# Tuning a minibinder against a TPP-binding domain protein

The target was a protein containing the TPP-binding domain of a thiamine pyrophosphate enzyme. Its site combined a strand running from V8 to D14, a helical face bearing E79, V82, E83 and M86, and nearby loops.

Target sequence: MFERNDDVLYICYDNEAYMNTGVQRSSATPPAARTATTPAAGPHPGNPSGTGKNLPLIAMAHHIPYVATASVANPHDLEAKVEKAMGIHGARYIHIHVPCPLGWGSRPSDTVKIARLAVESGLFPLFEAEYGEIVSSSPIRRKVPVEEYLKLQRRFSHLFGEQPDIATIAMIQRIADNNIAKFSLERK

Starting binder, 67 residues: EEFEELKKAIESLEDEEKEFFKELIKLIIRFSKNSDDDDDDTFVVIQFPDDEVFAFNPKEAALDDLN

The predicted pose of the binder on its target:
Amino acid sequence: MFERNDDVLYICYDNEAYMNTGVQRSSATPPAARTATTPAAGPHPGNPSGTGKNLPLIAMAHHIPYVATASVANPHDLEAKVEKAMGIHGARYIHIHVPCPLGWGSRPSDTVKIARLAVESGLFPLFEAEYGEIVSSSPIRRKVPVEEYLKLQRRFSHLFGEQPDIATIAMIQRIADNNIAKFSLERK
Amino acid sequence: EEFEELKKAIESLEDEEKEFFKELIKLIIRFSKNSDDDDDDTFVVIQFPDDEVFAFNPKEAALDDLN
């Protein structure tokens, strides 16, 4: 698809239920490798996406005219990115992070809050790229710990309780911090 | 056609997710129809979370069908 640079706007709605390449089980996931870990760190250390795939970065590698990430928590930012993409010819890709209350085990009323926490923790960077080069990113105004994001979702409940999995939580925090550095998300 | 299948897929979603997708699709259609670029034959491809993929031409889609 992207190799031909066709006049297409590709929108990926990523609720982390099915990972790219199709190796996911449907609703049955290993406790340590929940599908909810992409693009954030999964239970498998050493991979920022947790699945070995980062679709926005793969799209950028094809040097298409426009790649953006977006969140339901930032609707004006999303609208601007859609408008920009619609004004560009060639292949354009927008990756939208969308919480899934059923799949994530979260309250539907928390949907926007959870999406905001993914951005504010650094687990889901908001950025734009043109022809494979990052040209903008949205700085995080107030960084929050990854625990704030994780706690609201039953898919991560195994990390908390009387014997919290501190090592896994610290690894997830390192992935968020690496994203913040990589995409220059800190305010100065 | 595929736009009708997209509408069915959206209606099967949870309420907040459904409303988000409807507003997004309406936004895409409005930007497409307000374009002055006659050569803009953008084809929109949407990949849903279950890896279902829907394709449509936003200039041919009707906003009324989304509420």

The binder paired its first strand with the target strand and laid its second helix alongside. Each mutant was built from, and compared with, the best binder so far, called the working design. All structures here were modeled, so every effect on binding is a prediction, not a measurement.

## F31Y, D41G, V45R and Q47F

Binder F31 rested on target V82, E83 and M86, and D41 grazed target D7. V45 lay against target V8 and Y10, and Q47 hydrogen-bonded to Y10. Predicted binding was essentially unchanged. Y31 traded V82 for a hydrogen bond to target E79, while R45 and F47 preserved the strand pairing, which depends on backbone atoms.

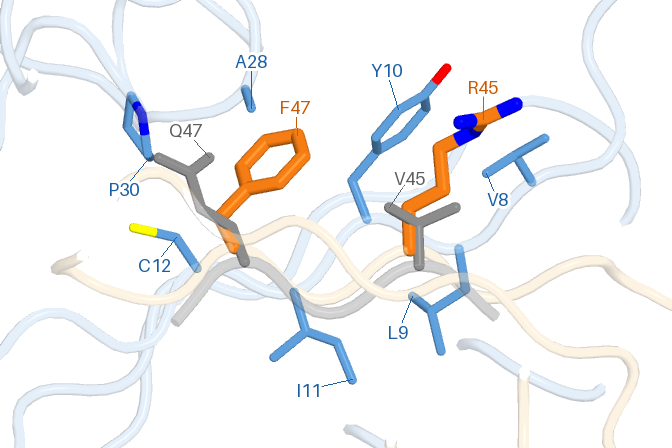
Q47F and V45R beside target V8 and Y10, with old side chains gray, new ones orange and target residues blue. Here and below, any dashes link polar atoms that lie close in one sampled model; the text follows the consensus of the predictions, so the two can differ.

## F21V and L27R

Binder F21 touched target Y13, and L27 leaned on target E79 and V82. The mutant was predicted to bind about as tightly. V21 still reached Y13. R27 formed a salt bridge with E79 but left V82, perhaps an even exchange.

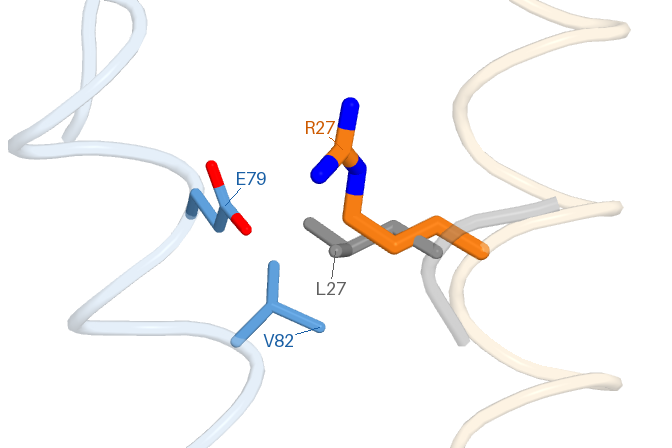
L27R with target E79 and V82.

## F20W and L24F

Binder F20 sat against target V72, L78 and I96, while L24 skimmed target I11, V82 and I96. Enlarging both left predicted binding about level. W20 added target Y13 and F24 packed more fully, so this greasy patch seemed to accept bulk without rewarding it.

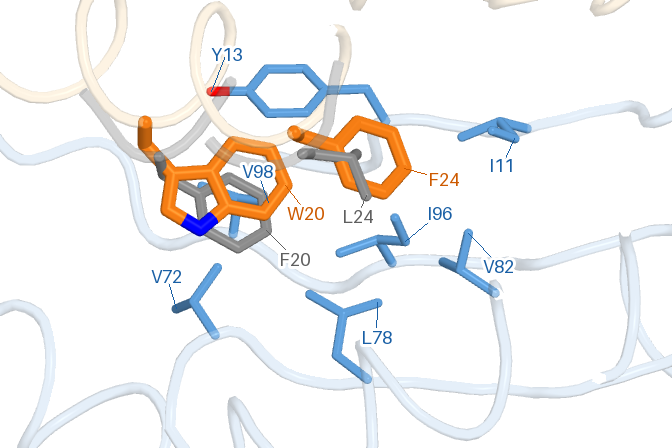
F20W and L24F among target I11, Y13, V72, L78, V82 and I96.

## P49S and E52S

Binder P49 lay on target Y13 and N15, and E52 had no lasting contact. These swaps were predicted to strengthen binding and entered the working design. S49 hydrogen-bonded to target D14, N15, E16 and S26. Serine offers a hydroxyl and a backbone NH that proline lacks, plausibly suiting this polar loop, although neither swap was tested alone.

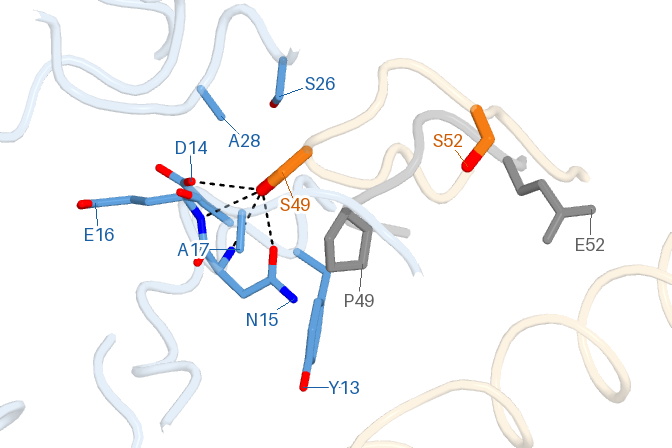
P49S and E52S near target D14, N15, E16 and S26.

## L27M and V45R

Binder L27 contacted target E79 and V82, and V45 contacted target V8 and Y10. The mutant was predicted to bind more tightly and became the working design. Both new residues kept the same partners, while binder I46 gained target I11 and binder I28 lost it. The contacts did not explain the gain.

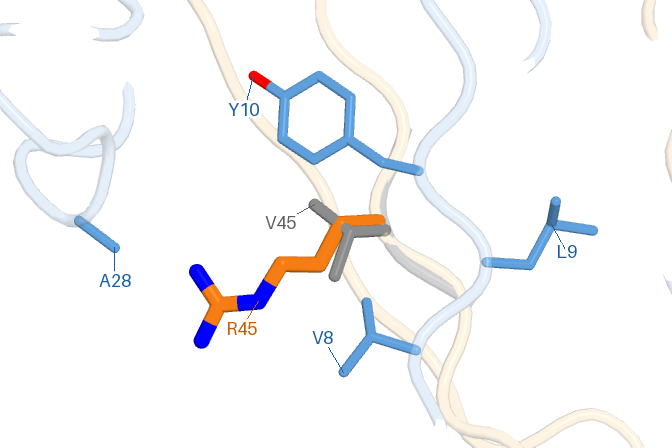
V45R beside target V8 and Y10.

## D50E and S52Y

Binder D50 nestled against target Y18 and M19, hydrogen-bonding to the M19 backbone, which residue S52 also lay near. Much weaker binding was predicted. The binder shifted, E50 lost its partners, and Y52 only brushed target Q24. Longer side chains may have fitted this turn poorly.

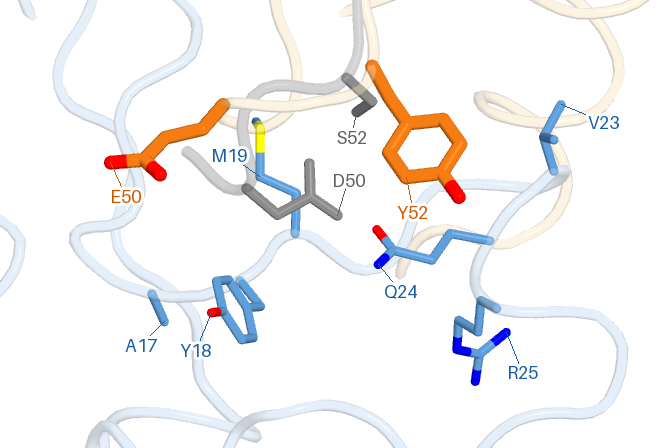
D50E and S52Y near target Y18, M19 and Q24.

## V44E

Binder V44 packed against target L9 within the paired strands. This single swap was predicted to weaken binding sharply, and no reliable complex emerged. Burying a carboxylate against leucine would cost hydration without supplying a compensating charge, a likely cause.

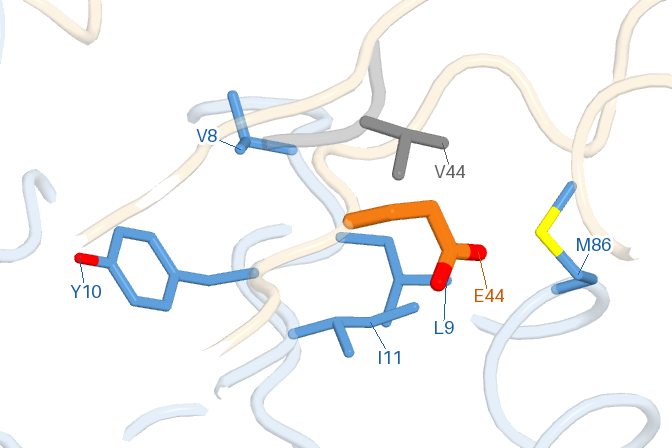
V44E, laid onto the earlier pose, near target L9, I11 and M86.

## E14K and I46K

Binder E14 touched target P101 and L102 and hydrogen-bonded to the L102 backbone, while I46 met target I11. The double mutant was predicted to bind far more weakly, with no dependable placement. K46 may have put charge into a nonpolar seam, or K14 may have broken the hold on the loop.

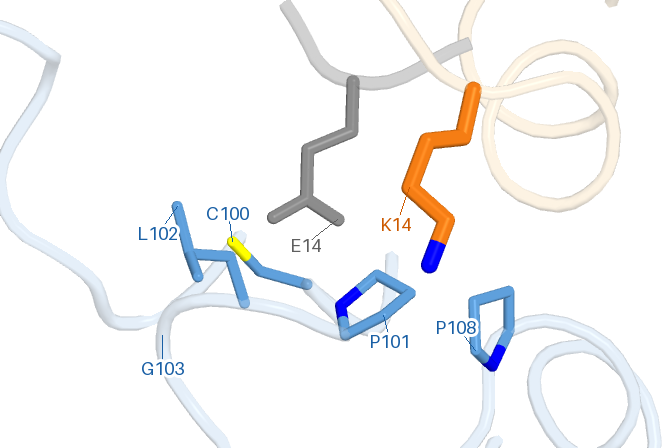
E14K, laid onto the earlier pose, beside target P101 and L102.

## S52D

Binder S52 made only glancing contact with target M19. Aspartate here was predicted to weaken binding. D52 found no steady partner, and the binder moved, losing its contacts from E14 to target P101 and the L102 backbone. Together with the earlier E52S, this suggested that acid was unwelcome here.

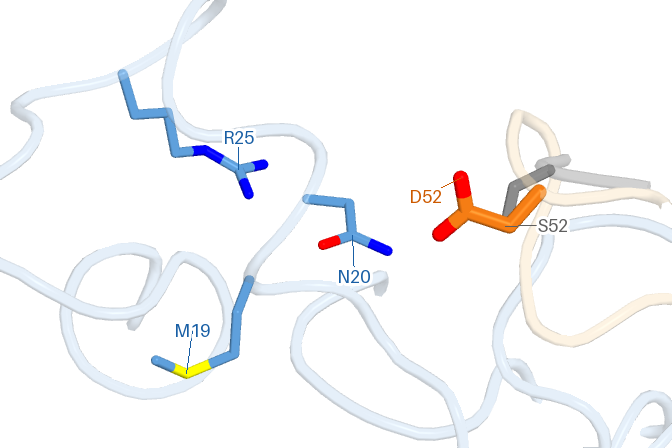
S52D near target M19, N20 and R25.

## D37G, R45I, D51G and V53I

Binder D37 hydrogen-bonded to target H89, R45 lay on target V8 and Y10, and D51 and V53 lacked steady partners. The swaps made little predicted difference to binding. I45 kept arginine's contacts and the H89 bond vanished, suggesting that neither that bond nor the charge at 45 was essential.

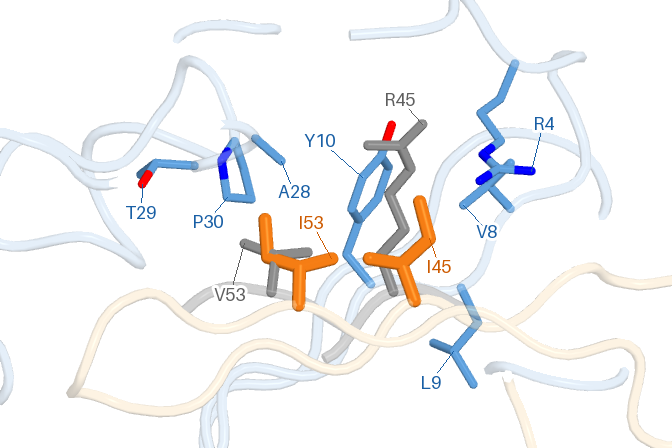
R45I and V53I with target V8, Y10 and P30.

## S12G and F31Y

Binder S12 skirted target M19 and N20, while F31 covered target E79, V82, E83 and M86. This mutant was predicted to bind more weakly. Y31 again exchanged V82 for an E79 hydrogen bond. Since an earlier mutant had tolerated that swap, glycine loosening the first helix was a possible cause.

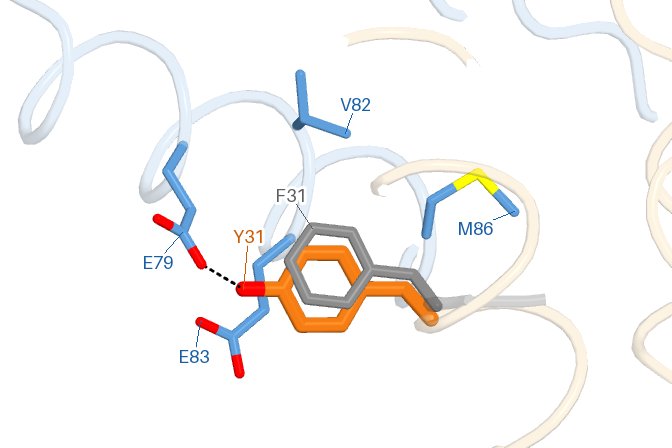
F31Y against target E79, V82, E83 and M86.

## F43R

Binder F43 paired with target D7 and L9 through its backbone. Arginine was predicted to strengthen binding and was carried forward. The pairing persisted as the binder shifted, bringing its L24 onto target I11 and Q47 onto target C12. Positive charge near D7 may have helped, although no salt bridge appeared.

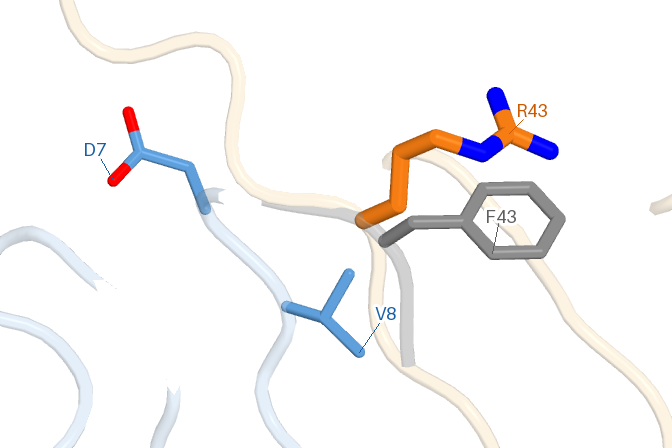
F43R beside target D7 and V8.

## S49F and D51L

Binder S49 now rested on target Y13, and D51 had no regular partner. The pair was predicted to weaken binding greatly. F49 touched target Y13 and N15, while L51 found nothing. Those contacts did not account for the loss, though a large nonpolar ring may suit the polar loop badly.

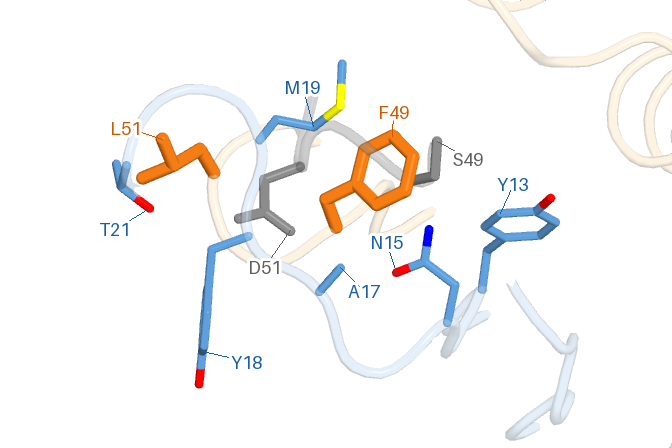
S49F and D51L near target Y13, N15 and Y18.

## F20L, R43S, Q47E and S49R

Binder F20 contacted target Y13, V72, L78 and I96, and R43 paired with target D7 and L9. Q47 touched target Y10 and C12, and S49 touched Y13. The mutant was predicted to bind much more weakly. L20 retained only V72, and E47 lost C12. Reduced packing and removal of the favorable R43 probably outweighed a new salt bridge from R49 to target D14.

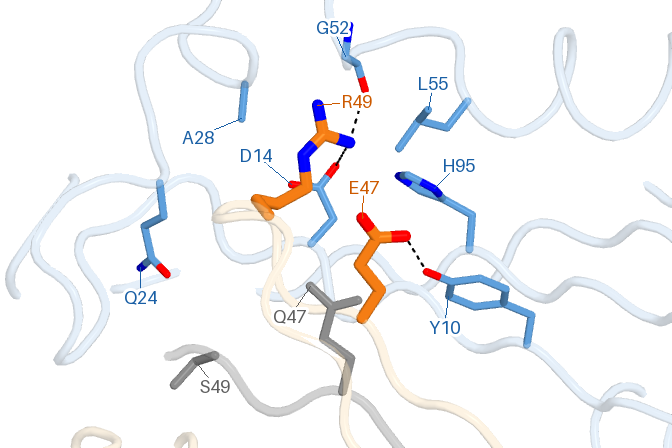
Q47E and S49R with target Y10 and D14.

## S32A, R45I, Q47F and D51G

Binder S32 grazed target M86, R45 lay on target V8 and Y10, Q47 engaged target Y10 and C12, and D51 had no stable contact. Predicted binding hardly changed. F47 packed on Y10 without glutamine's hydrogen bond. The binder shifted and its E17 bonded to target Y13 and N15, perhaps balancing the losses.

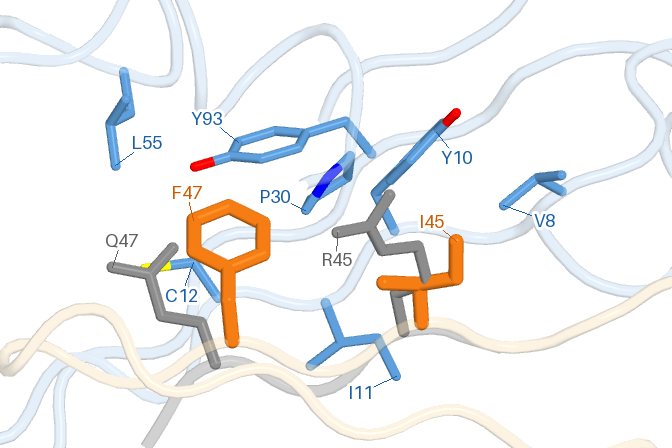
Q47F and R45I near target V8, Y10 and C12, with the old binder laid onto the new pose.

## E16D, F20Y, F31R and V44H

Binder E16 brushed target P101 and T111, F20 occupied the patch around target V72, F31 covered the target helix, and V44 met target L9. Binding was predicted to be far weaker, and no convincing arrangement was found. Adding polarity at several greasy contacts was the likely problem, echoing V44E.

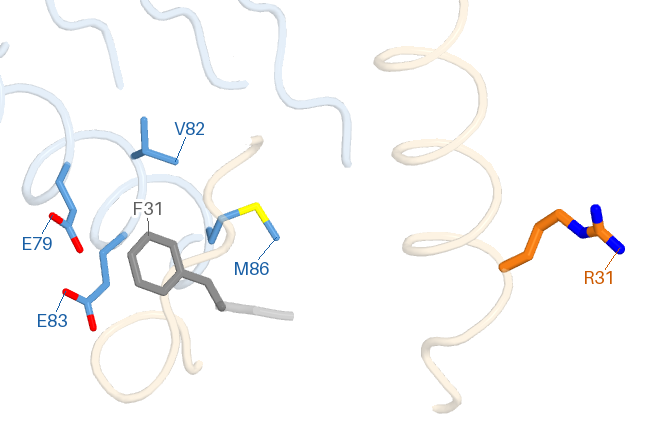
F31R, laid onto the earlier pose, against target E79, V82, E83 and M86.

## E16V, S32A, Q47F and D64S

Binder E16 only just reached target P101 and T111, and S32 target M86. Q47 contacted target Y10 and C12, while D64 had no steady partner. The mutant was predicted to bind more tightly and became the working design. V16 packed against P101 and T111, F47 added target M1, and binder E14 regained the L102 backbone. S32A and Q47F had appeared earlier without benefit, making the nonpolar V16 a plausible, though unisolated, contributor.

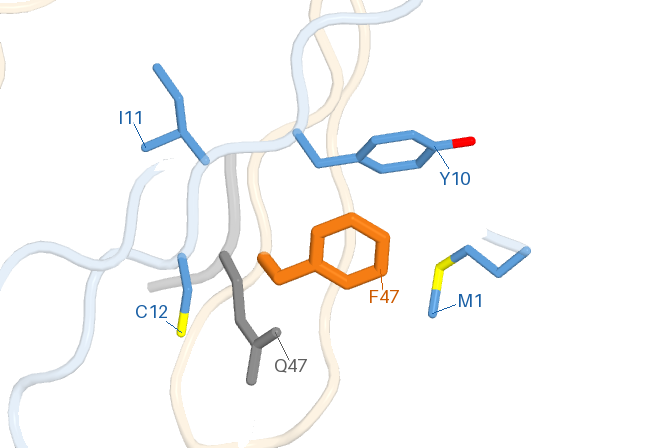
Q47F near target M1, Y10 and C12, with the old binder laid onto the new pose.

## D15P and E17D

Binder D15 had no persistent contact, whereas E17 hydrogen-bonded to target Y13 and N15 and touched C100. These swaps were predicted to weaken binding. D17 kept only Y13, and binder E14 lost its backbone bond to target L102. Aspartate was probably too short, though proline might also have disturbed the helix.

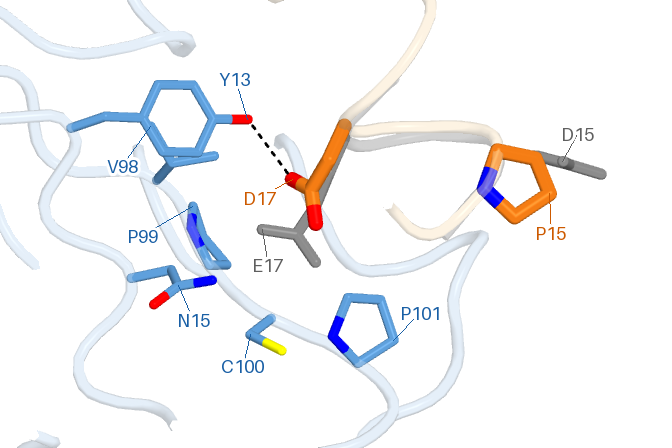
E17D and D15P near target Y13, N15 and C100.

## The final design

The best design carried E16V, L27M, S32A, F43R, V45R, Q47F, P49S, E52S and D64S. It was predicted to bind far more tightly than the starting binder, with a confidently modeled interface.

Final binder: EEFEELKKAIESLEDVEKEFFKELIKMIIRFAKNSDDDDDDTRVRIFFSDDSVFAFNPKEAALSDLN

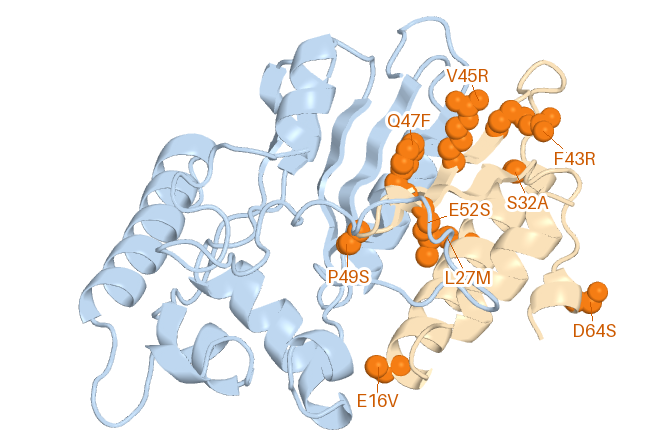
The final complex, with the target pale blue, the binder pale orange and changed side chains as orange spheres.

## What this target wants

The predictions favored a binder strand, positions 43 to 47, paired with target D7 to Y13. Arginine was preferred at 43 and nonpolar valine at 44, while 45 and 47 accepted varied side chains. On the binder helix, hydrophobic residues at 20, 24, 27, 28 and 31 covered the surface spanning target V72, V82, M86 and I96, with no evident reward for extra bulk at 20 and 24.

Around the edges, the favored design used binder E14 and V16 against the target's P101 loop, a full-length E17 reaching target Y13 and N15, and small polar S49 and D50 against target D14 to M19. The predictions argued most directly against acid at binder 44 or 52. From combined swaps, they also cautioned against charge at 46, bulk at 49 or 52, and shrinking F20. A new salt bridge was no guarantee of tighter predicted binding.